# Minibinder variants against a histidine phosphatase

The target is a histidine phosphatase superfamily (branch 1) protein from Alphaproteobacteria, or possibly one domain of it.

Target sequence: MTWCIYLTHPEVAIDPSVPVPEWGLSPLGQERAAKATDLPFAKEIGAVVTSAETKAIETAWFFTGKLDVPLHTRKDLHENDRSATGFLPPDEFEQVANRFFAEPQTSVRGWERAEDAQNRIVGGIRDVLSGMDRDIPVLFTGHGAAGTLLMCHLMGRPISRAYDQKRGGCWYRFEKDWLSTQTGSDLSWIEV

Starting binder sequence: MSEPERGVRNLIRLFSPEGLTPPDDLPEAVAELVAALERRMPESPLIRELAERFRELRERHGPENPMAAAEQFVEELAEAERQ

Here is the predicted structure of the unmutated complex.
């Protein structure tokens, strides 16, 4: 039984001339993704699993472009679905995000419920890992809210924004068996 | 192996027996990976050629047949790699 890394995509390039789903990593985000491939765990990764979102795939590509390891993608690892509001100004976004985490059984402004997003993320990760050798370390590339919801589950703690990352391009290590035992402790985001 | 060639390998691996991308996710996974490769390596003739070919196959098969386009695209890549 071995470990996984959950890594969030770093900074994205805002480009008004293209649709938001096609936004990729900014030059800073690319620099930070490249830096992440130099972290001690990177050489031990035996597979990479990404969400289907462009920015997450680009983050994964820095690892699979450098290493000869398989890439798997899963749509069900996407960020919490915020499409009901679309883009929100920063102050409004923060108010909705606070309620999203504080009221995990409520669809705040039509967003996916935090509880549903957590179940989806945990389920998708369990499913993909069940198809792999248990001794292969796995890198997941994904998203901030998704990763924070996973962290809460791994620790067996209530959903809380207190565990959220402060910026993109952060990671944490977890043991695969914590998905079922929920006995992880002292998890926190490590900035790249 | 060059970075563009690793991209081709990753596309082929999505359809391998060892691949763990769910079947229903495969057409989008191919499309997103092709788009990511194009953004990362815009000057690569190999990447430009495969992206153009994928767009052609999507048009030929139509929006109602995304799996057929993805399967044919990856099979053509795998055949080309075998020489």
């Amino acid at each position: 039984m071995t470990w996984c890394i959950y890594l969030t995509h770093p900074e994205v390039a805002i480009d008004p001339s293209v649709p938001v789903p096609e936004w990729g990593l900014s030059p800073l985000g690319q620099e930070r993704a490249a830096k992440a491939t130099d972290l001690p765990f990177a050489k031990e990764i035996g597979a990479v699993v990404t969400s289907a979102e462009t920015k997450a795939i680009e983050t994964a590509w820095f690892f699979t472009g450098k290493l000869d390891v398989p890439l798997h993608t899963r749509k069900d690892l996407h960020e919490n679905d915020r499409s009901a509001t679309g883009f929100l100004p920063p102050d409004e976004f923060e108010q909705v995000a606070n309620r999203f985490f504080a009221e995990p059984q409520t669809s705040v402004r039509g967003w996916e419920r935090a509880e549903d997003a957590q179940n989806r993320i945990v389920g998708g990760i369990r499913d993909v890992l069940s198809g792999m050798d248990r001794d292969i370390p796995v890198l997941f590339t994904g998203h901030g809210a998704a990763g924070t919801l996973l962290m809460c589950h791994l620790m067996g703690r209530p959903i809380s924004r207190a565990y959220d990352q402060k910026r993109g391009g952060c990671w944490y290590r977890f043991e695969k068996d914590w998905l079922s035992t929920q006995t992880g402790s002292d998890l926190s985001w490590i900035e790249v | 192996m060059s970075e563009p060639e690793r991209g081709v390998r990753n596309l082929i691996r999505l359809f391998s027996p060892e691949g763990l991308t769910p079947p229903d996710d495969l057409p989008e996974a191919v499309a997103e990976l092709v788009a990511a490769l194009e953004r990362r390596m815009p000057e690569s003739p190999l990447i430009r050629e495969l992206a153009e070919r994928f767009r052609e196959l999507r048009e030929r098969h139509g929006p109602e047949n995304p799996m057929a386009a993805a399967e044919q695209f990856v099979e053509e890549l795998a055949e080309a790699e075998r020489q």

The structures and effects described here are a model's predictions, plausible but unverified by experiment.

## 1. D25E

Binder D25, in helix 2, rests against target K75 and hydrogen-bonds to its backbone. What does one extra methylene do?

Predicted affinity rises sharply, and this variant becomes the parent sequence, the baseline for further mutations. E25 keeps the same contacts, while binder N10, R13 and T21 add contacts with target L71, P70 and T73, respectively. The longer side chain may reach K75 while letting the rest of the binder settle better.

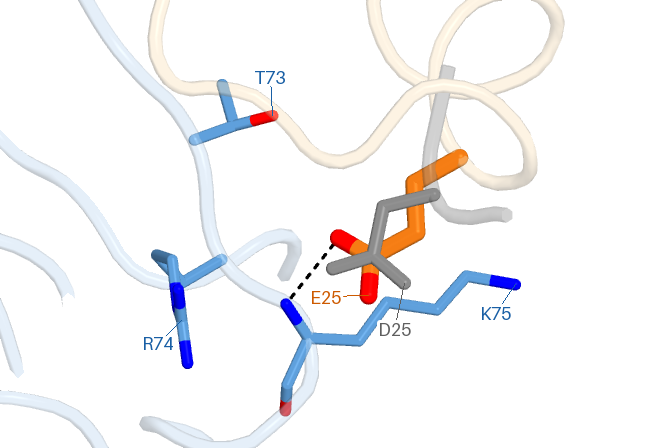
Binder D25E beside target T73, R74 and K75, with the old side chain gray, the new one orange and target residues blue. Here and below, any dashes link polar atoms that lie close in one sampled model; the description keeps to bonds found in a majority of the models.

## 2. L33R

In helix 2, binder L33 lies against target W61 and L71. How does arginine fare here?

It is expected to hurt badly, so leucine stays. The model finds no reliable placement for the binder, probably because a charge is costly to bury between these nonpolar side chains.

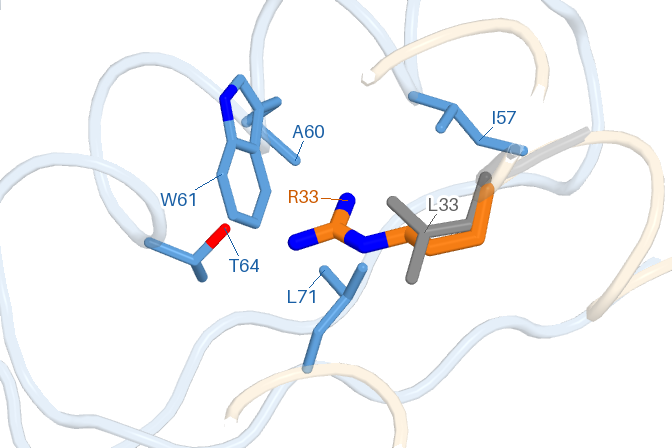
L33R overlaid on the parent's pose, near target I57, W61 and L71.

## 3. R39M

Binder R39, also in helix 2, leans on target E58 and forms a salt bridge with it. What follows from a switch to methionine?

Predicted affinity falls steeply, and the mutation is dropped. No convincing complex emerges. Methionine is long and flexible but uncharged, which suggests that the polar pairing with E58 matters.

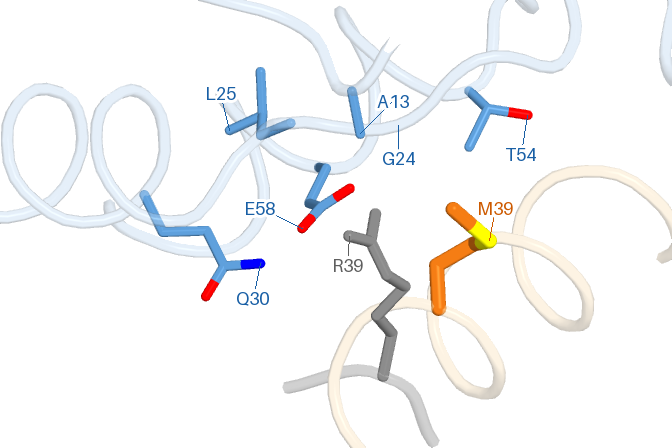
R39M with target G24, L25, Q30 and E58.

## 4. L20Y

Binder loop residue L20 nestles among target H72, V128, G131 and M132, and its backbone hydrogen-bonds to H72. What happens with tyrosine?

A large loss of affinity is predicted, and L20 is retained. The binder's position becomes uncertain. Tyrosine could make the same backbone bond, so the likelier problem is fitting a larger, hydroxyl-tipped ring into this mostly nonpolar pocket.

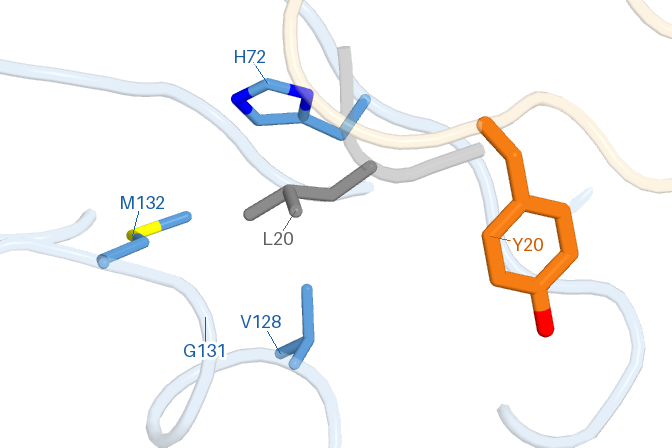
L20Y overlaid on the parent's pose, among target H72, V128, G131 and M132.

## 5. E3V

Binder E3, in helix 1, hydrogen-bonds to target W61 and touches G65. How does valine compare?

Valine is expected to hurt greatly and is not kept. The model cannot settle on a bound arrangement. This short side chain offers no hydrogen bond, and its branching may also weaken the start of the helix.

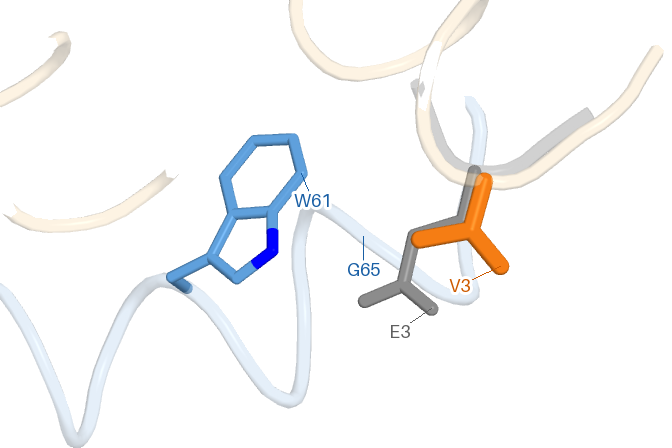
E3V overlaid on the parent's pose, beside target W61 and G65.

## 6. E32R

In helix 2, binder E32 hydrogen-bonds to target T54 and lies against I57. What does reversing its charge do?

Predicted affinity rises, and E32R joins the parent sequence. R32 still meets I57 but now bonds to the backbone of target A52, while binder L33 loses contact with target W61. A positive charge probably suits a patch bordered by the target's acidic E22 and E53.

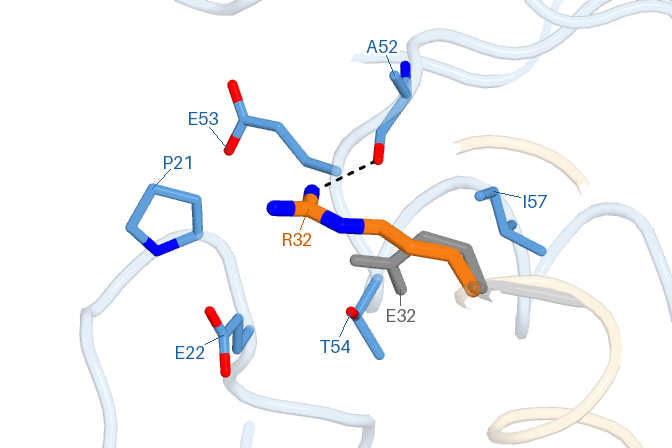
E32R with target E22, A52, E53, T54 and I57.

## 7. R40N

Binder R40, at the end of helix 2, lies across target W61 and F62. What is the effect of the shorter asparagine?

The mutation is expected to hurt, so the parent sequence stands. N40 still touches both rings, and binder A36 now meets target E58. In helix 1, binder E3 loses its hydrogen bond to W61, and binder N10 trades target W61 and L71 for T64. The cost may come from this wider rearrangement.

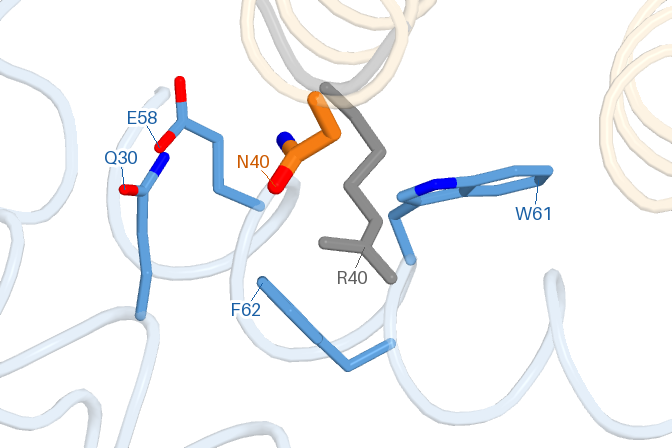
R40N with target Q30, E58, W61 and F62.

## 8. L14I, R39N and R40M

Binder L14, in helix 1, only grazes target L71. Binder R39 pairs with target E58 and bonds to the L25 backbone, while binder R40 covers target W61 and F62. What happens when all three change?

Predicted affinity drops sharply, and none is kept. I14 remains marginal, N39 hydrogen-bonds to E58, and M40 adds contacts with target Q30 and E58. Binder E3 lets go of target W61 and G65. Given R39M, the missing salt bridge is a plausible cause, though this variant cannot separate the mutations.

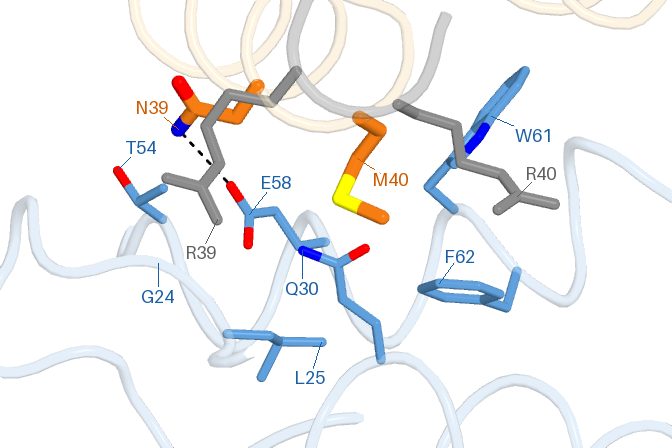
R39N and R40M with target L25, Q30, E58, W61 and F62.

## 9. N10Q, A36I and I47M

Binder N10, in helix 1, touches target W61 and bonds to the L71 backbone. Binder A36, in helix 2, brushes target I57 and E58, and binder I47, in helix 3, has no lasting target contact. What do these mutations do together?

Predicted affinity is essentially unchanged, so the parent sequence stays. Q10 adds target P70 and the V69 backbone, I36 presses against target T54, I57 and E58, and M47 remains uninvolved. Binder E3 and R6 lose contacts around target G65, which may offset the additions.

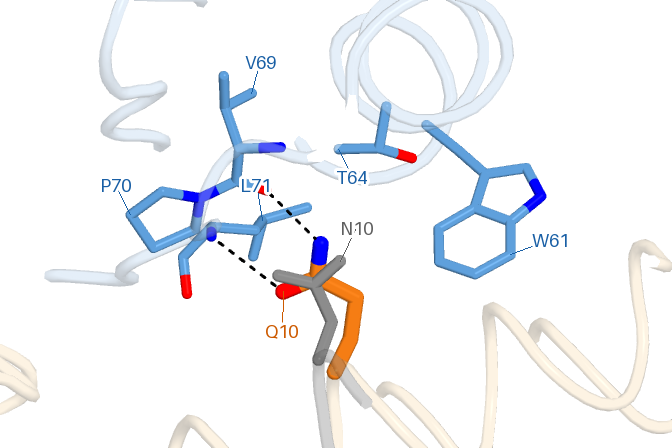
N10Q with target W61, V69, P70 and L71.

## 10. L37K

Binder L37, in helix 2, sits against target W61. How does lysine do in its place?

It is expected to hurt severely, and leucine remains. No dependable binding mode appears. As with L33R, the likely trouble is a charge placed where the tryptophan needs nonpolar cover.

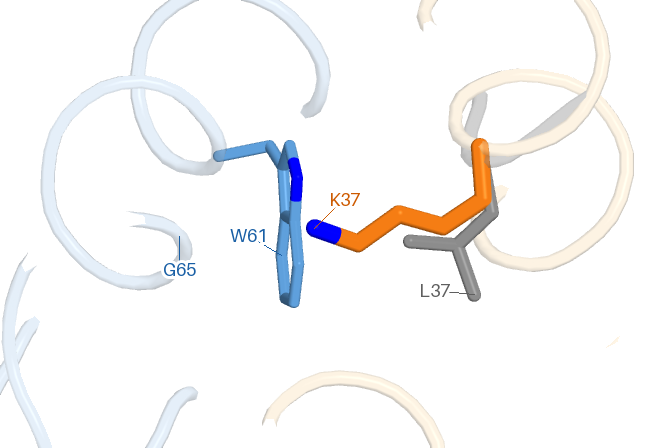
L37K overlaid on the parent's pose, near target W61 and G65.

## 11. R39H

Binder R39 has its salt bridge with target E58 and its hydrogen bond to the L25 backbone. What does histidine make of this site?

Predicted affinity falls, and arginine stays. H39 touches target G24 and hydrogen-bonds to E58, but the salt bridge and the L25 bond are gone. A shorter, mostly neutral donor seems to replace arginine only in part.

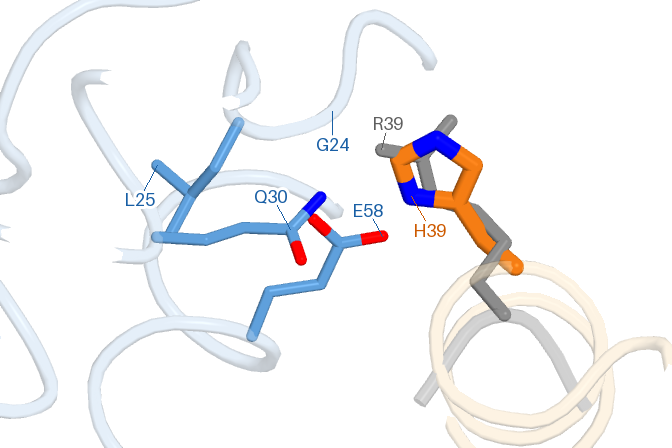
R39H with target G24, L25, Q30 and E58.

## 12. R39L

Besides its polar bonds, binder R39 lies directly against target E58. What if leucine takes over?

Modelled affinity falls a long way, so this variant is set aside. L39 still touches E58 but bonds to neither it nor target L25. Together with methionine and histidine, this suggests that shape alone is insufficient and that the site favors a long, positively charged donor.

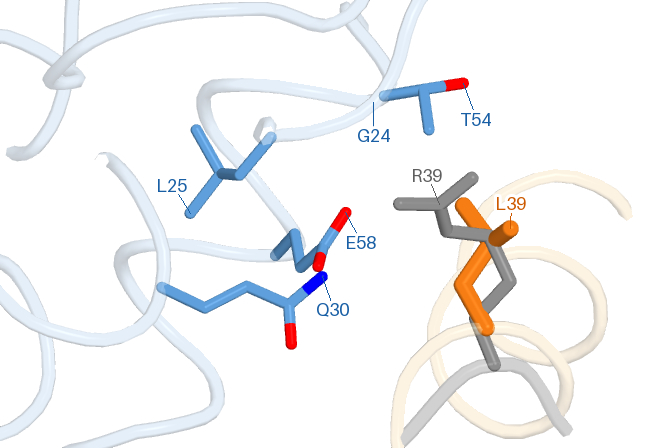
R39L with target G24, L25, T54 and E58.

## 13. E3D, R6E and R32A

Binder E3 bonds to target W61 and touches G65. Binder R6, also in helix 1, lies along target W61, G65 and K66 and bonds to the G65 backbone. Binder R32 meets target A52 and I57. How does the combination fare?

It is expected to hurt substantially, and the parent sequence is unchanged. D3 disengages, E6 keeps only G65, and A32 scarcely reaches its former partners. Shortening side chains in both helices probably strips away useful contact, but no single mutation can be blamed.

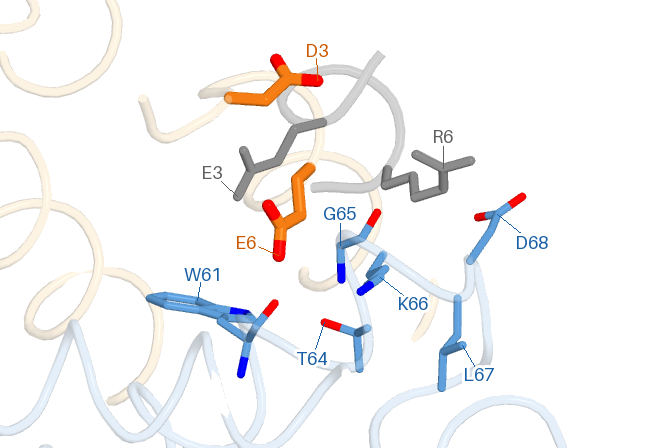
E3D and R6E with target W61, G65, K66 and D68.

## 14. E28I, A36V and R40N

Along helix 2, binder E28 forms a salt bridge with target K75, binder A36 skims target I57 and E58, and binder R40 rests on target W61 and F62. What is their joint effect when mutated?

Predicted affinity rises, and all three mutations enter the parent sequence. I28 lies against K75, V36 fits against I57, E58 and W61, and N40 keeps both rings while hydrogen-bonding to target Q30 and E58. Helix 1 gives up some contacts with W61 and G65.

R40N alone lowers predicted affinity and lacks these hydrogen bonds, so its effect may depend on its neighbors. Valine could help position it, but the individual contributions are unresolved.

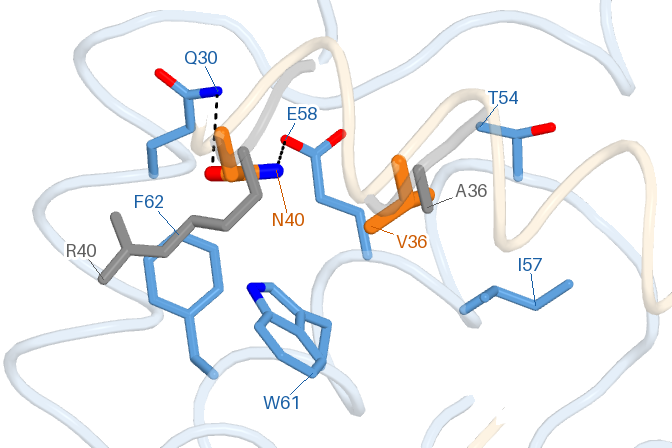
A36V and R40N with target Q30, I57, E58, W61 and F62.

## 15. N10F

Binder N10 now hydrogen-bonds to target T64. What does phenylalanine do here?

It is expected to hurt and is not adopted. F10 touches target T64 and L71 without the hydrogen bond, while binder R6, R13 and L33 lose contact with target K66, P70 and I57, respectively. The bulky ring may push its neighbors out of place.

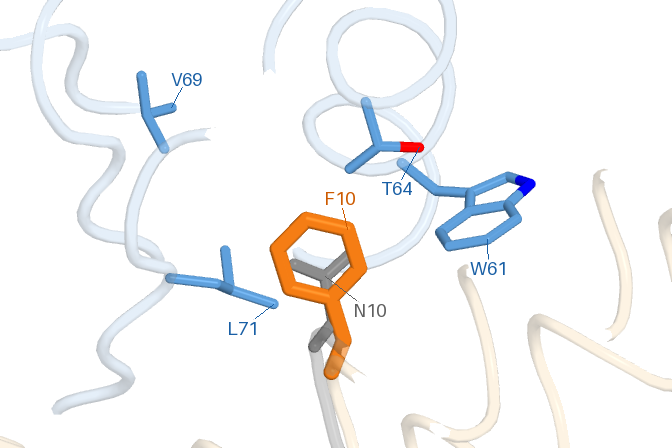
N10F with target W61, T64, V69 and L71.

## 16. E25P

Binder E25, near the start of helix 2, touches target K75 and bonds to its backbone. What comes of placing proline there?

Predicted affinity plunges, and glutamate stays. The model gives no trustworthy complex. Proline can suit the start of a helix, but its ring cannot make glutamate's hydrogen bond and may also restrict the local backbone.

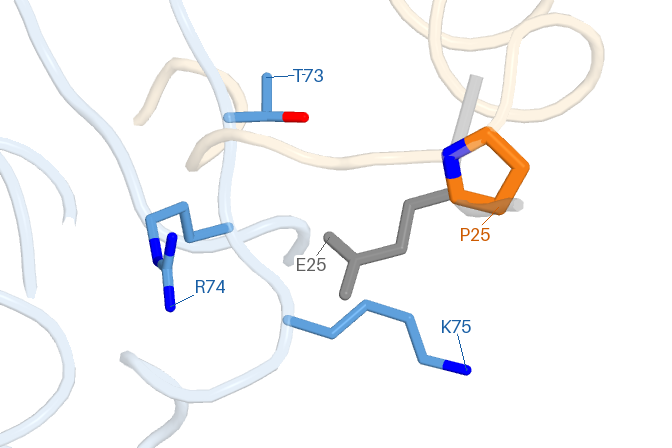
E25P overlaid on the parent's pose, beside target T73, R74 and K75.

## 17. N10V

Binder N10 still has its hydrogen bond to target T64. How does a small, branched, nonpolar residue compare?

Predicted affinity holds about level, and the parent sequence keeps asparagine. V10 touches target L71 instead, with a few contacts shifting elsewhere. The T64 bond therefore looks replaceable, which points to size as the likelier problem with phenylalanine.

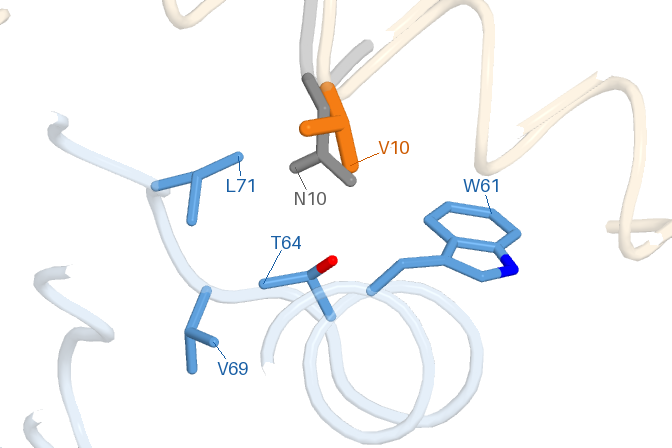
N10V with target W61, T64, V69 and L71.

## 18. I28V, N40Q and A78R

Binder I28 touches target K75. Binder N40 bonds to target Q30 and E58 and lies on W61 and F62, while binder A78, in helix 4, has no persistent target contact. What do these mutations change?

Little change in affinity is predicted, so the parent sequence stands. V28 loses K75, Q40 reproduces asparagine's contacts, and R78 stays off the interface. Either amide appears to serve at position 40, although opposing effects could cancel.

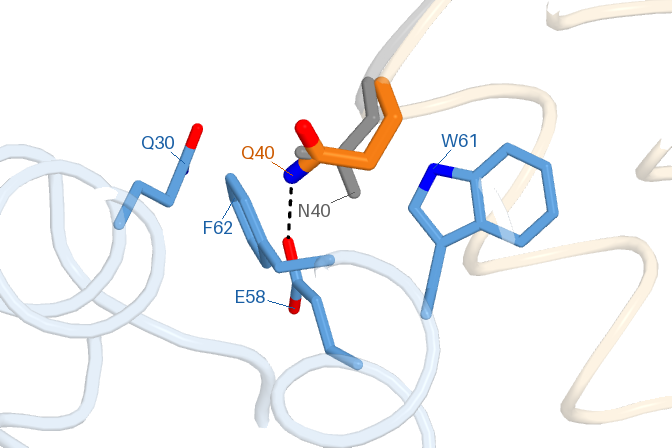
N40Q with target Q30, E58, W61 and F62.

## What this target wants from a binder

The best design overall is variant 14, which carries D25E, E28I, E32R, A36V and R40N. Its predicted affinity is far above that of the starting binder, and its interface is modelled with confidence.

Final binder sequence: MSEPERGVRNLIRLFSPEGLTPPDELPIAVARLVAVLERNMPESPLIRELAERFRELRERHGPENPMAAAEQFVEELAEAERQ

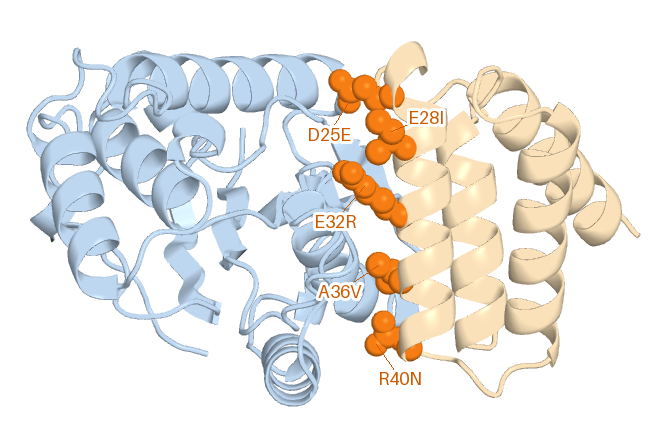
The whole final complex, with the target pale blue, the binder pale orange and side chains that differ from the start as orange spheres.

The predictions favor a nonpolar face on binder helix 2, with L33, V36 and L37 covering target I57, W61 and L71. They also favor leucine at binder loop position 20, in the pocket formed by target H72, V128, G131 and M132.

Around these patches, they favor polar side chains with enough reach. Binder R39 pairs with target E58, binder R32 bonds to the target A52 backbone, and binder E25 reaches the target K75 backbone. Glutamate is also preferred to valine at binder position 3, beside target W61. An amide suits binder position 40 in the company of V36 and a nonpolar residue 28, while position 10 accepts either asparagine or valine.

On the binder, the predictions argue against positive charges at 33 and 37, large rings at 10 and 20, aspartate or proline at 25, and giving up arginine at 39, especially for a nonpolar residue.